The target is a Magnetospirillum protein annotated as "thiol-disulfide isomerase and thioredoxins".

Target sequence: MKAILTVLVLLWATVSAQAGDIRPFGRGDWARLSAAQAGRPAVVHFWSLTCAPCLAELPAWAAFARRHPGIELILVATDPVAQAHKLAVTLARAGLGGAQSWAFDGSLADRLRFEIDPDWMGELPHTARLDAAGRAAFRTGSLAEDGISEWIVSGGGGADVHRAHH

Starting minibinder: GLSPEERRNFEQVLFSKNLKRPLNVAESIRELIEAMKSAELSLEEKKEFASFLKAYIRHRVEKGILKEEDVKELERELDEILRRR

The predicted pose of the binder on its target:
């Protein structure tokens, strides 16, 4: 009886401890993130709590991550990191509680966006595909679940592909 | 470097100084320059922000979002700041 209750409490605690890690994303973090992904494919998806198409698409990103475990999915909210709890709950409900996740640290948002992708005017959702050399290609707008895989895996014959200069 | 809180305070000061709802992108940049000039910022902080704004303007001109004629004076003001000692 007592040993069973102890194991259940420990399992509960470990589940709770893994939810809600949202890292602050500030000036210079795009360059560090991009460099850290060199040698393996990654996708960085920008979203917000106030972006209805972003929220609607999150389950499709969860499905993408399950279908492509060799590609790292990284979520970056453009909301302030002070909202980390609400961000974490939102991602967990969409099946993304285990994904690497960030939120803007309170720096000037136009400056952060310009460091990420100078061509990005702030529209959401916005997505970066990182190749093995760490080069980024960007796309603005929602992607259907099949469109997500097609754009990411095929190497991007899509219309709105562009690069960050910084 | 500034701590995260100090960085937020610096940028909050820039945005709290007499900013208006802009009519266009060039007017928005004008307001940021005026806020930067009136804020209690060190010369190094002003130069760092001016360098960002110059790169921002150059990119928007290259993409056809801004016209050279609409930003020529803004760039001259930024260059003047960058030259100060």
């Amino acid at each position: 009886m007592k040993a069973i209750l102890t194991v259940l409490v420990l399992l509960w605690a470990t589940v709770s401890a893994q939810a809600g890690d949202i890292r602050p994303f500030g000036r210079g973090d795009w360059a560090r993130l991009s460099a850290a992904q060199a040698g393996r494919p990654a996708v960085v998806h920008f979203w917000s709590l106030t972006c209805a198409p972003c929220l609607a698409e999150l389950p499709a990103w969860a499905a993408f991550a399950r279908r492509h475990p060799g590609i790292e999915l990284i979520l970056v909210a453009t909301d302030p990191v002070a909202q980390a709890h609400k961000l974490a709950v939102t991602l967990a409900r969409a099946g993304l509680g285990g994904a690497q996740s960030w939120a803007f640290d309170g720096s000037l948002a136009d400056r952060l966006r310009f460091e990420i992708d100078p061509d990005w005017m702030g529209e959401l959702p916005h997505t970066a595909r990182l190749d093995a050399a760490g080069r980024a290609a960007f796309r603005t707008g929602s992607l259907a679940e099949d469109g997500i895989s097609e754009w990411i895996v095929s190497g991007g014959g899509g219309a709105d592909v562009h690069r960050a200069h910084h | 470097g500034l701590s995260p809180e100090e960085r937020r305070n610096f940028e909050q000061v820039l945005f709290s100084k007499n900013l208006k709802r802009p009519l266009n992108v060039a007017e928005s940049i004008r307001e940021l320059i005026e806020a930067m000039k009136s804020a209690e910022l060190s010369l190094e902080e002003k130069k760092e922000f001016a360098s960002f704004l110059k790169a921002y303007i150059r990119h928007r001109v290259e993409k056809g979002i801004l016209k050279e004629e609409d930003v020529k004076e803004l760039e001259r003001e930024l260059d003047e700041i960058l030259r100060r000692r």

All structures here are computed models, and the binding outcomes are predictions drawn from them, not measurements.

## Round 1: Positions 55 and 59

If A55->E and H59->K were the only changes to the starting binder, would predicted binding remain the same? Yes, roughly, so the starting design stays.

Both swaps sit in the binder's third helix, and both positions keep resting against the target's F114. Position 59 also stays against target P118, but trades histidine's hydrogen bonds to the P118 backbone and to D119 for a lysine salt bridge with D119. Elsewhere, binder Y56 gains a hydrogen bond to target D110, while binder E11 and F15 stop packing against target L108. The gains and losses may simply cancel.

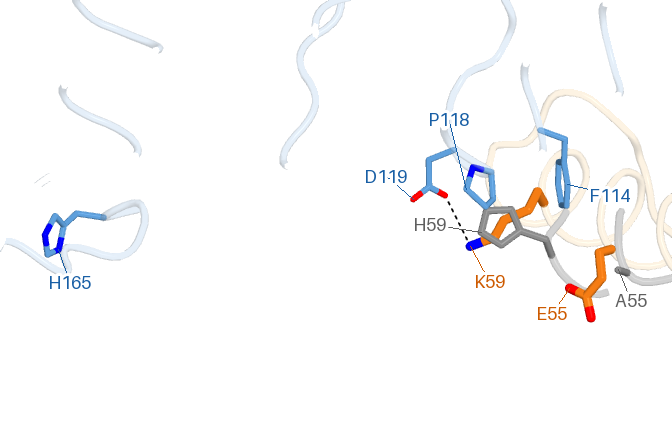
A55->E and H59->K near target F114, P118 and D119, with old side chains in gray, new ones in orange and target residues in blue. The close-ups each come from a single predicted structure, whose polar contacts are dashed; the text counts only contacts that most of the models share.

## Round 2: Positions 7 and 65

After R7->K and I65->E, does the binder attach better than before? No, it is predicted to attach far less well, and both swaps are dropped.

Binder R7, in the first helix, has no lasting contact with the target, whereas loop residue I65 lies against target M121. The variant cannot be placed reliably. Putting a charge beside greasy methionine is the likelier problem, though neither swap is tested alone.

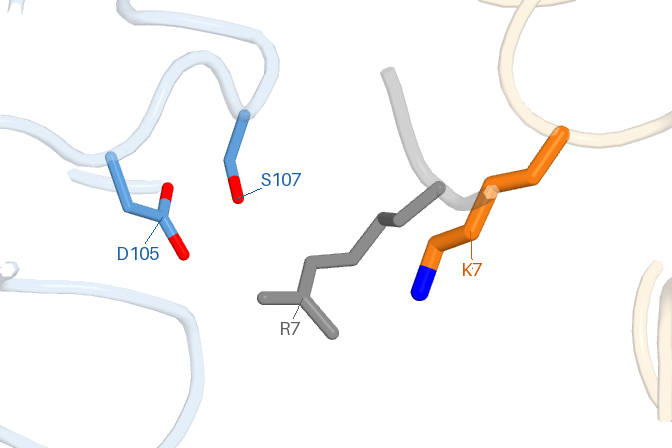
R7->K near target D105 and S107, overlaid on the earlier pose.

## Round 3: Positions 56 and 59

Does the variant with Y56->H and H59->R bind less or more avidly than the best design so far? Far less avidly, the prediction says, so it is set aside.

Both original third-helix residues press their rings against target F114, and binder H59 supplies hydrogen bonds too. A smaller ring and a long, flexible arginine may cover F114 poorly, but there is no trustworthy complex to check.

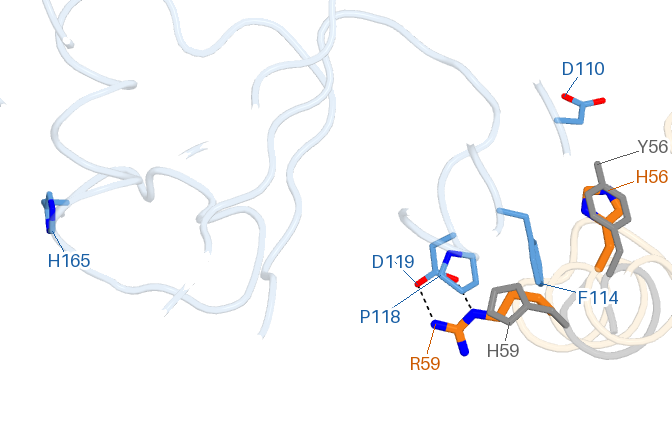
Y56->H and H59->R with target D110, F114, P118 and D119.

## Round 4: Position 24

With N24->L as the only difference, would binding stay the same? No, it is predicted to increase, making this the best design so far.

Asparagine in this binder loop has no steady partner, and leucine only grazes target M121. Next door, however, binder L23 now packs against target D110 and hydrogen-bonds to it through its backbone, while binder F49 loses contact with target L108. The benefit may come more from how the loop settles than from the new side chain's own contact.

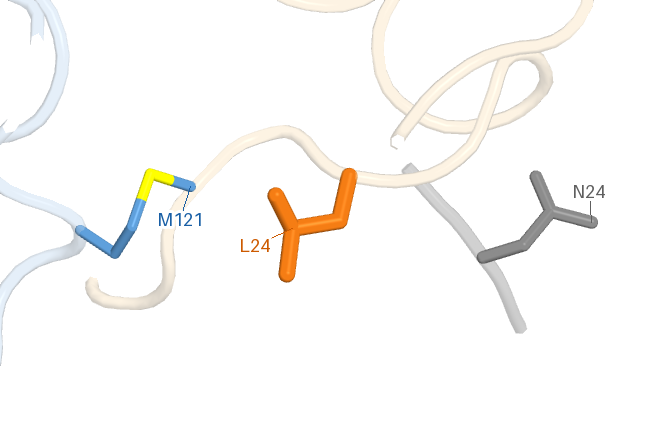
N24->L beside target M121, with the old binder overlaid on the new pose.

## Round 5: Position 24 again

Does L24->V make the binder attach better? No, modelled binding is about as before, and leucine stays.

Valine sits against target M121, which leucine only brushes. The closer contact brings no clear benefit, suggesting that either hydrophobic side chain serves this loop.

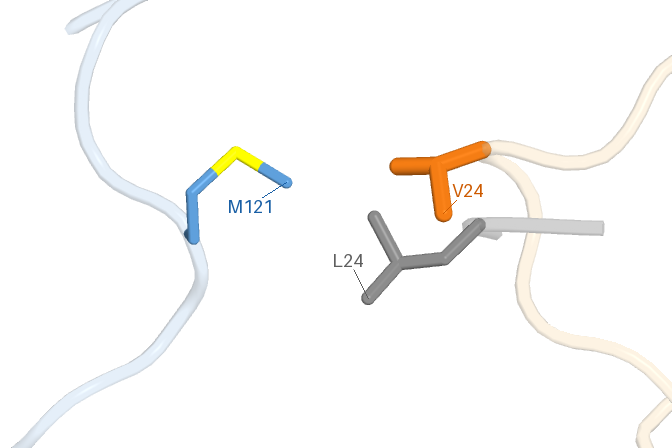
L24->V next to target M121.

## Round 6: Position 21

Is the R21->F variant a less or more avid binder than the best design so far? It is predicted to be about equally avid, so the swap is not kept.

Neither side chain at this loop position holds on to the target. Binder R60 picks up a contact with target F114, to no evident effect. An aromatic ring presumably offers little without a surface to lie on.

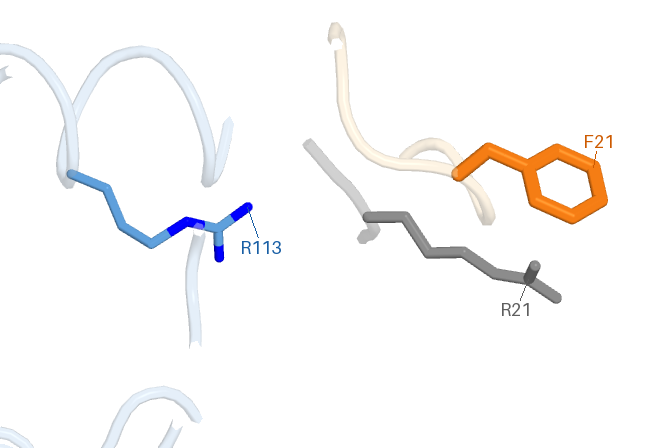
R21->F near target R113.

## Round 7: Positions 48 and 63

Would binding hold steady with E48->K and K63->L? No, predicted binding falls sharply, and the pair is discarded.

These third-helix residues each form a salt bridge, binder E48 with target R27 and binder K63 with target D119. One swap sets a positive charge opposite arginine, and the other takes away aspartate's partner. Either could explain why no convincing bound arrangement emerges.

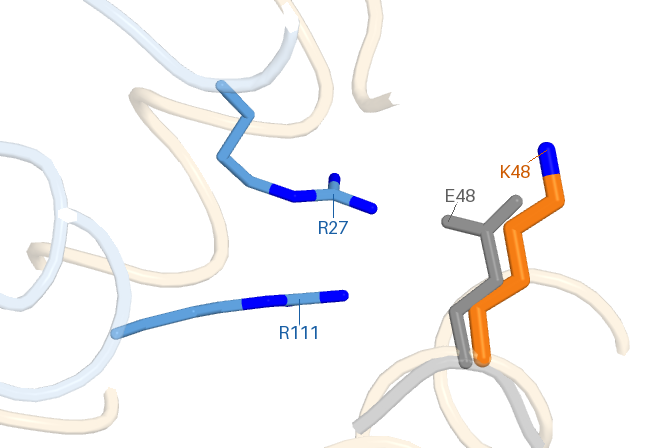
E48->K near target R27 and R111, overlaid on the earlier pose.

## Round 8: Positions 15 and 56

After F15->I and Y56->A, is the binder's grip any better? No, it is predicted to be weaker, so neither swap stays.

In the first helix, binder F15 skims target G106, and isoleucine skims both G106 and S107. Alanine at binder position 56 still meets target F114, but has much less surface to offer than tyrosine. Binder P22 and R60 gain contacts, while L23 loses its backbone hydrogen bond to target D110. The missing ring and bond are plausible costs, though the two swaps cannot be separated.

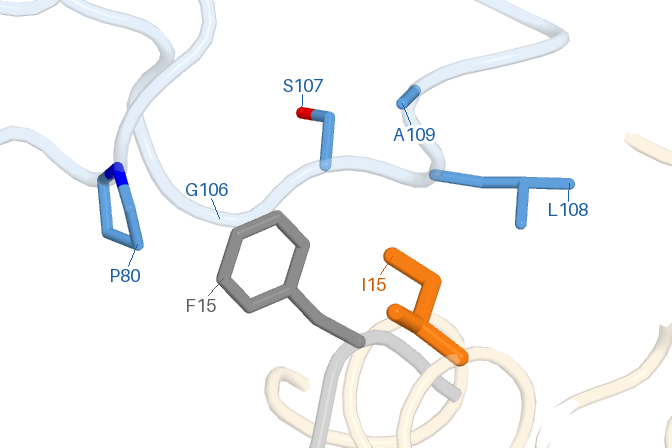
F15->I with target P80, G106, S107 and L108.

## Round 9: Positions 56 and 63

Do Y56->Q and K63->D make binding less or more avid? Far less avid, by prediction, and the best design so far is unchanged.

The binder gives up a ring against target F114, and the lysine that paired with target D119 becomes an acid likely to repel it. Both changes could hurt, but the variant's placement is too uncertain to tell.

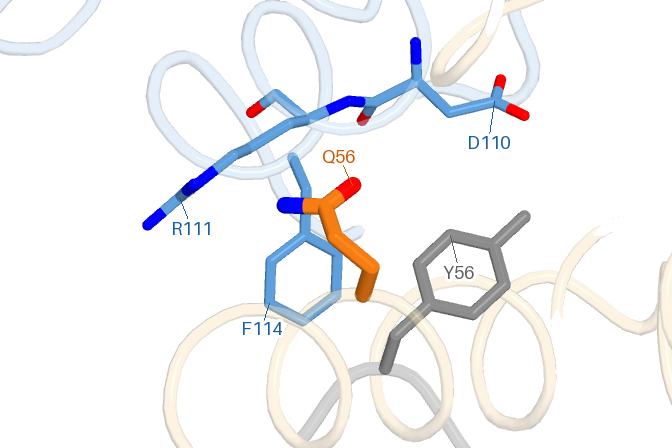
Y56->Q near target D110, R111 and F114, overlaid on the earlier pose.

## Round 10: Position 55

If A55->S were the sole change, would binding remain the same? Yes, it is expected to be about the same, and alanine is retained.

Serine lies against target F114 just as alanine does, so this third-helix position seems to tolerate a small polar group. Binder E48 adds a salt bridge to target R111 and binder F49 regains target L108, without a clear payoff.

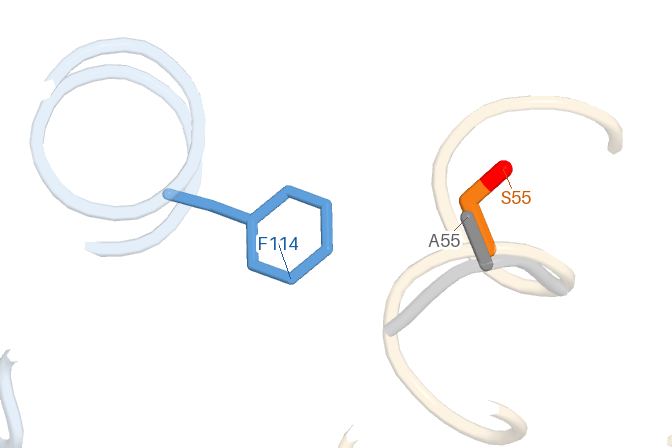
A55->S beside target F114.

## Round 11: Positions 17 and 48

With K17->Y and E48->D, does the binder attach better than before? Yes, it is predicted to, and both swaps carry forward.

In the first helix, tyrosine lightly touches target L108, where lysine had no stable contact. In the third, the shorter aspartate keeps the salt bridge to target R27 and adds one to R111. An acid between two arginines makes chemical sense, but glutamate also reached R111 in round 10 without a clear gain, so that bridge may not be the whole explanation.

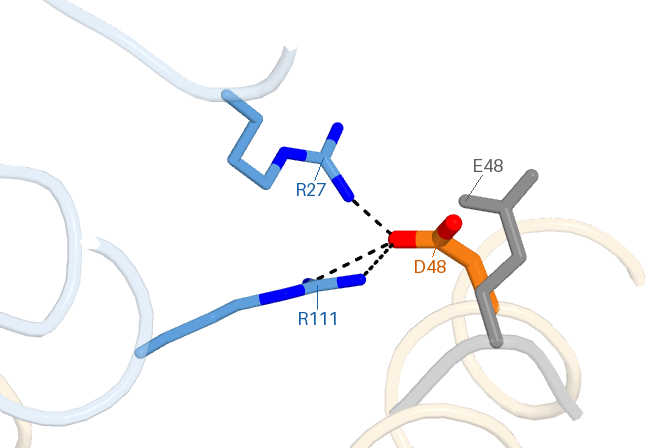
E48->D with target R27 and R111.

## Round 12: Positions 23 and 59

Does the variant carrying L23->G and H59->N bind less or more avidly? Far more avidly, according to the prediction, and it becomes the best design so far.

Going into this round, binder L23 rests on target M121. Glycine instead makes a backbone hydrogen bond to target D110, and the neighbouring binder P22 settles against target R113 and G122. Glycine's backbone freedom may let the loop fit more closely.

Binder N59 keeps contact with target F114 but loses histidine's links to P118 and D119. Binder K63 now packs against that aspartate, while binder Y56 comes away from target D110. The loop offers the more obvious explanation, but the credit belongs to the pair.

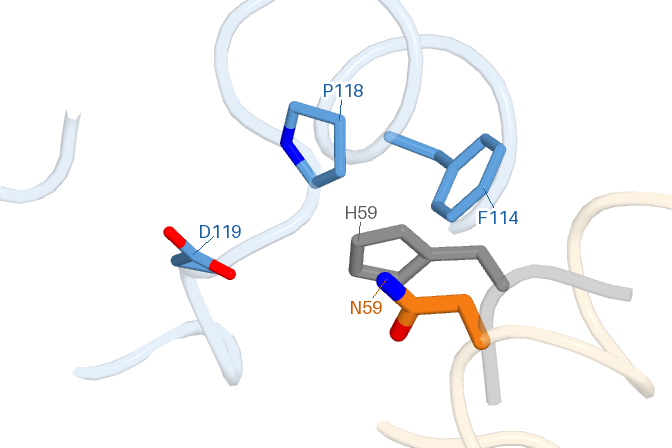
H59->N with target F114, P118 and D119.

## Round 13: Positions 18 and 48

Would binding be unchanged by N18->L and D48->E? No, computed binding drops steeply, and the swaps are rejected.

Binder N18, in the first helix, hydrogen-bonds to the backbone of target S107 and A109 and nestles against L108 and A109. Binder D48 bridges target R27 and R111. The variant has no dependable placement. Since earlier designs accommodated glutamate at 48, suspicion falls on leucine, whose side chain cannot form hydrogen bonds.

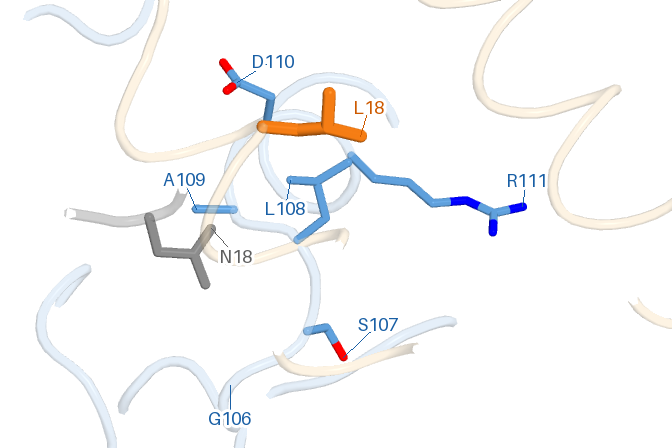
N18->L near target S107, L108 and A109, overlaid on the earlier pose.

## Round 14: Positions 24 and 60

Do L24->K and R60->Q help the binder attach? No, predicted attachment is far poorer, so both are left behind.

Binder L24 leans on target D110, while binder R60 hydrogen-bonds to the backbone of target P118 and lies along M121. Lysine might look suited to a nearby acid, but it could unsettle the loop, and glutamine may lack arginine's reach. Without a credible complex, both ideas remain guesses.

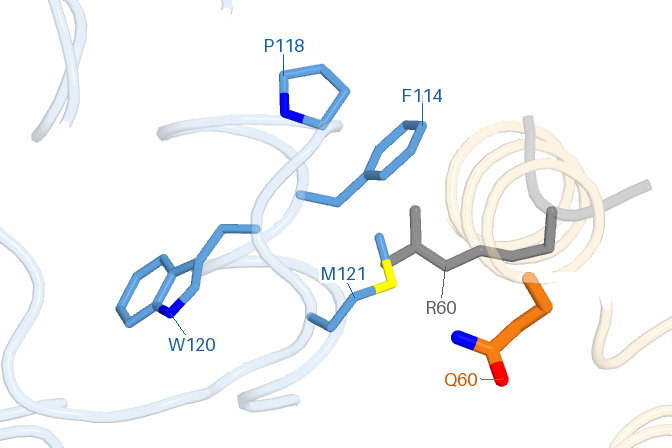
R60->Q near target P118 and M121, overlaid on the earlier pose.

## Round 15: Position 22

Is binding less or more avid with P22->E? Less avid in the model, so proline stays.

Proline fits against target R113 and G122, whereas glutamate only grazes D110 and R113, forming no salt bridge with the arginine. Binder G23 also loses its backbone hydrogen bond to target D110. Proline's rigid ring probably both supplies packing and holds its neighbour in position.

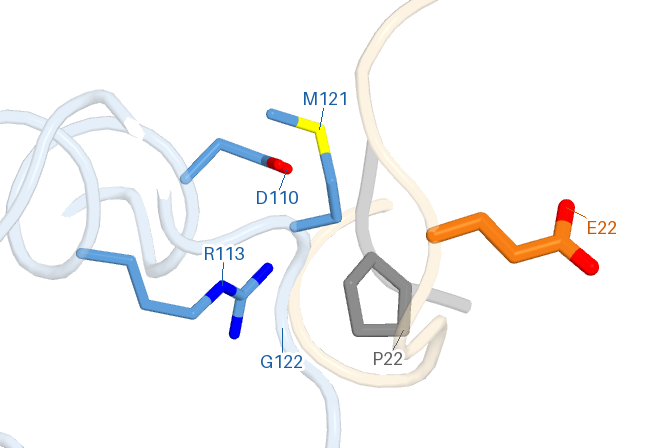
P22->E with target D110, R113 and G122.

## Round 16: Positions 52 and 60

If F52->L and R60->V were the only differences, would binding stay level? No, it is predicted to decrease greatly, and neither is adopted.

Binder F52 spans target L108, R111 and F114 from the third helix, a spread that leucine may be too small to cover. Valine cannot reproduce binder R60's hydrogen bond to the target's P118 backbone. No reliable complex emerges, and either loss could be responsible.

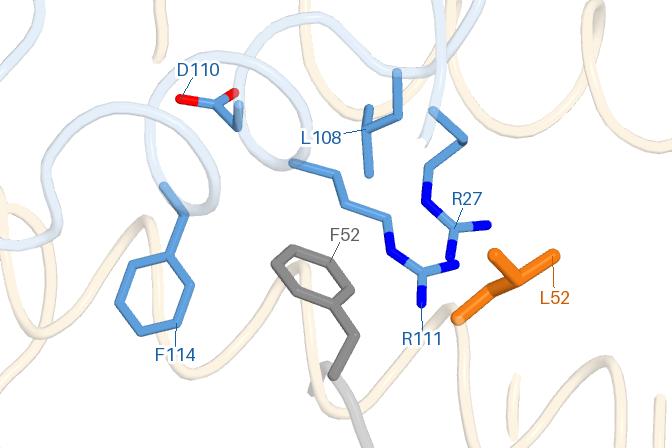
F52->L near target L108, R111 and F114, overlaid on the earlier pose.

## Round 17: Position 18

After N18->L alone, does the binder attach better? No, it is predicted to attach far less well, and asparagine stays.

Even with binder D48 intact, the variant finds no well-defined position, so this swap is enough to cause a setback like that of round 13. Leucine is close to asparagine in size, which points to the lost hydrogen bonds with the backbone of target S107 and A109.

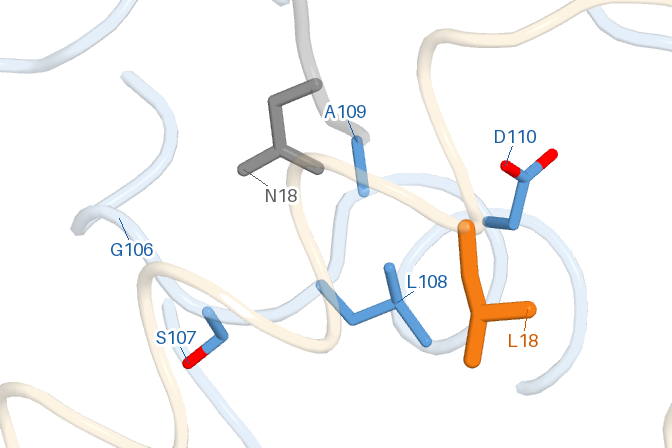
N18->L alongside target G106 through D110, overlaid on the earlier pose.

## What this target wants

The best design overall comes from round 12 and carries K17->Y, L23->G, N24->L, E48->D and H59->N. Its interface is modelled with confidence, and it is predicted to bind far better than the start.

Final sequence: GLSPEERRNFEQVLFSYNLKRPGLVAESIRELIEAMKSAELSLEEKKDFASFLKAYIRNRVEKGILKEEDVKELERELDEILRRR

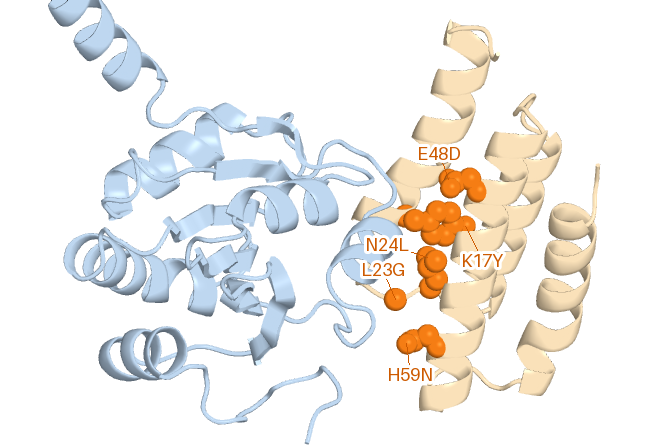
The final complex, with the target in pale blue, the binder in pale orange and side chains that differ from the start as orange spheres.

The predictions favor a binder that covers the target's L108, F114 and M121 with nonpolar surface and makes well-placed polar contacts around them. Single swaps give the clearest guidance: asparagine at binder position 18 to bond with the target's backbone, proline at 22, and leucine or valine at 24. Glycine at 23, whose backbone reaches target D110, is favored together with asparagine at 59, as is tyrosine at 17 with aspartate at 48.

Paired swaps suggest, less firmly, keeping the binder's aromatic F52 and Y56 over target F114, its long R60 at the target's P118 backbone, and its hydrophobic I65 on target M121. They also favor complementary charges, with an acid at binder position 48 facing target R27 and R111, and lysine at 63 facing target D119.

Binder positions 21 and 55 seem indifferent to the swaps tried. Elsewhere, the predictions argue against reversing those charges, shrinking the central aromatic rings, replacing the loop's proline with an acid, or trading binder N18's hydrogen bonds for a greasy side chain.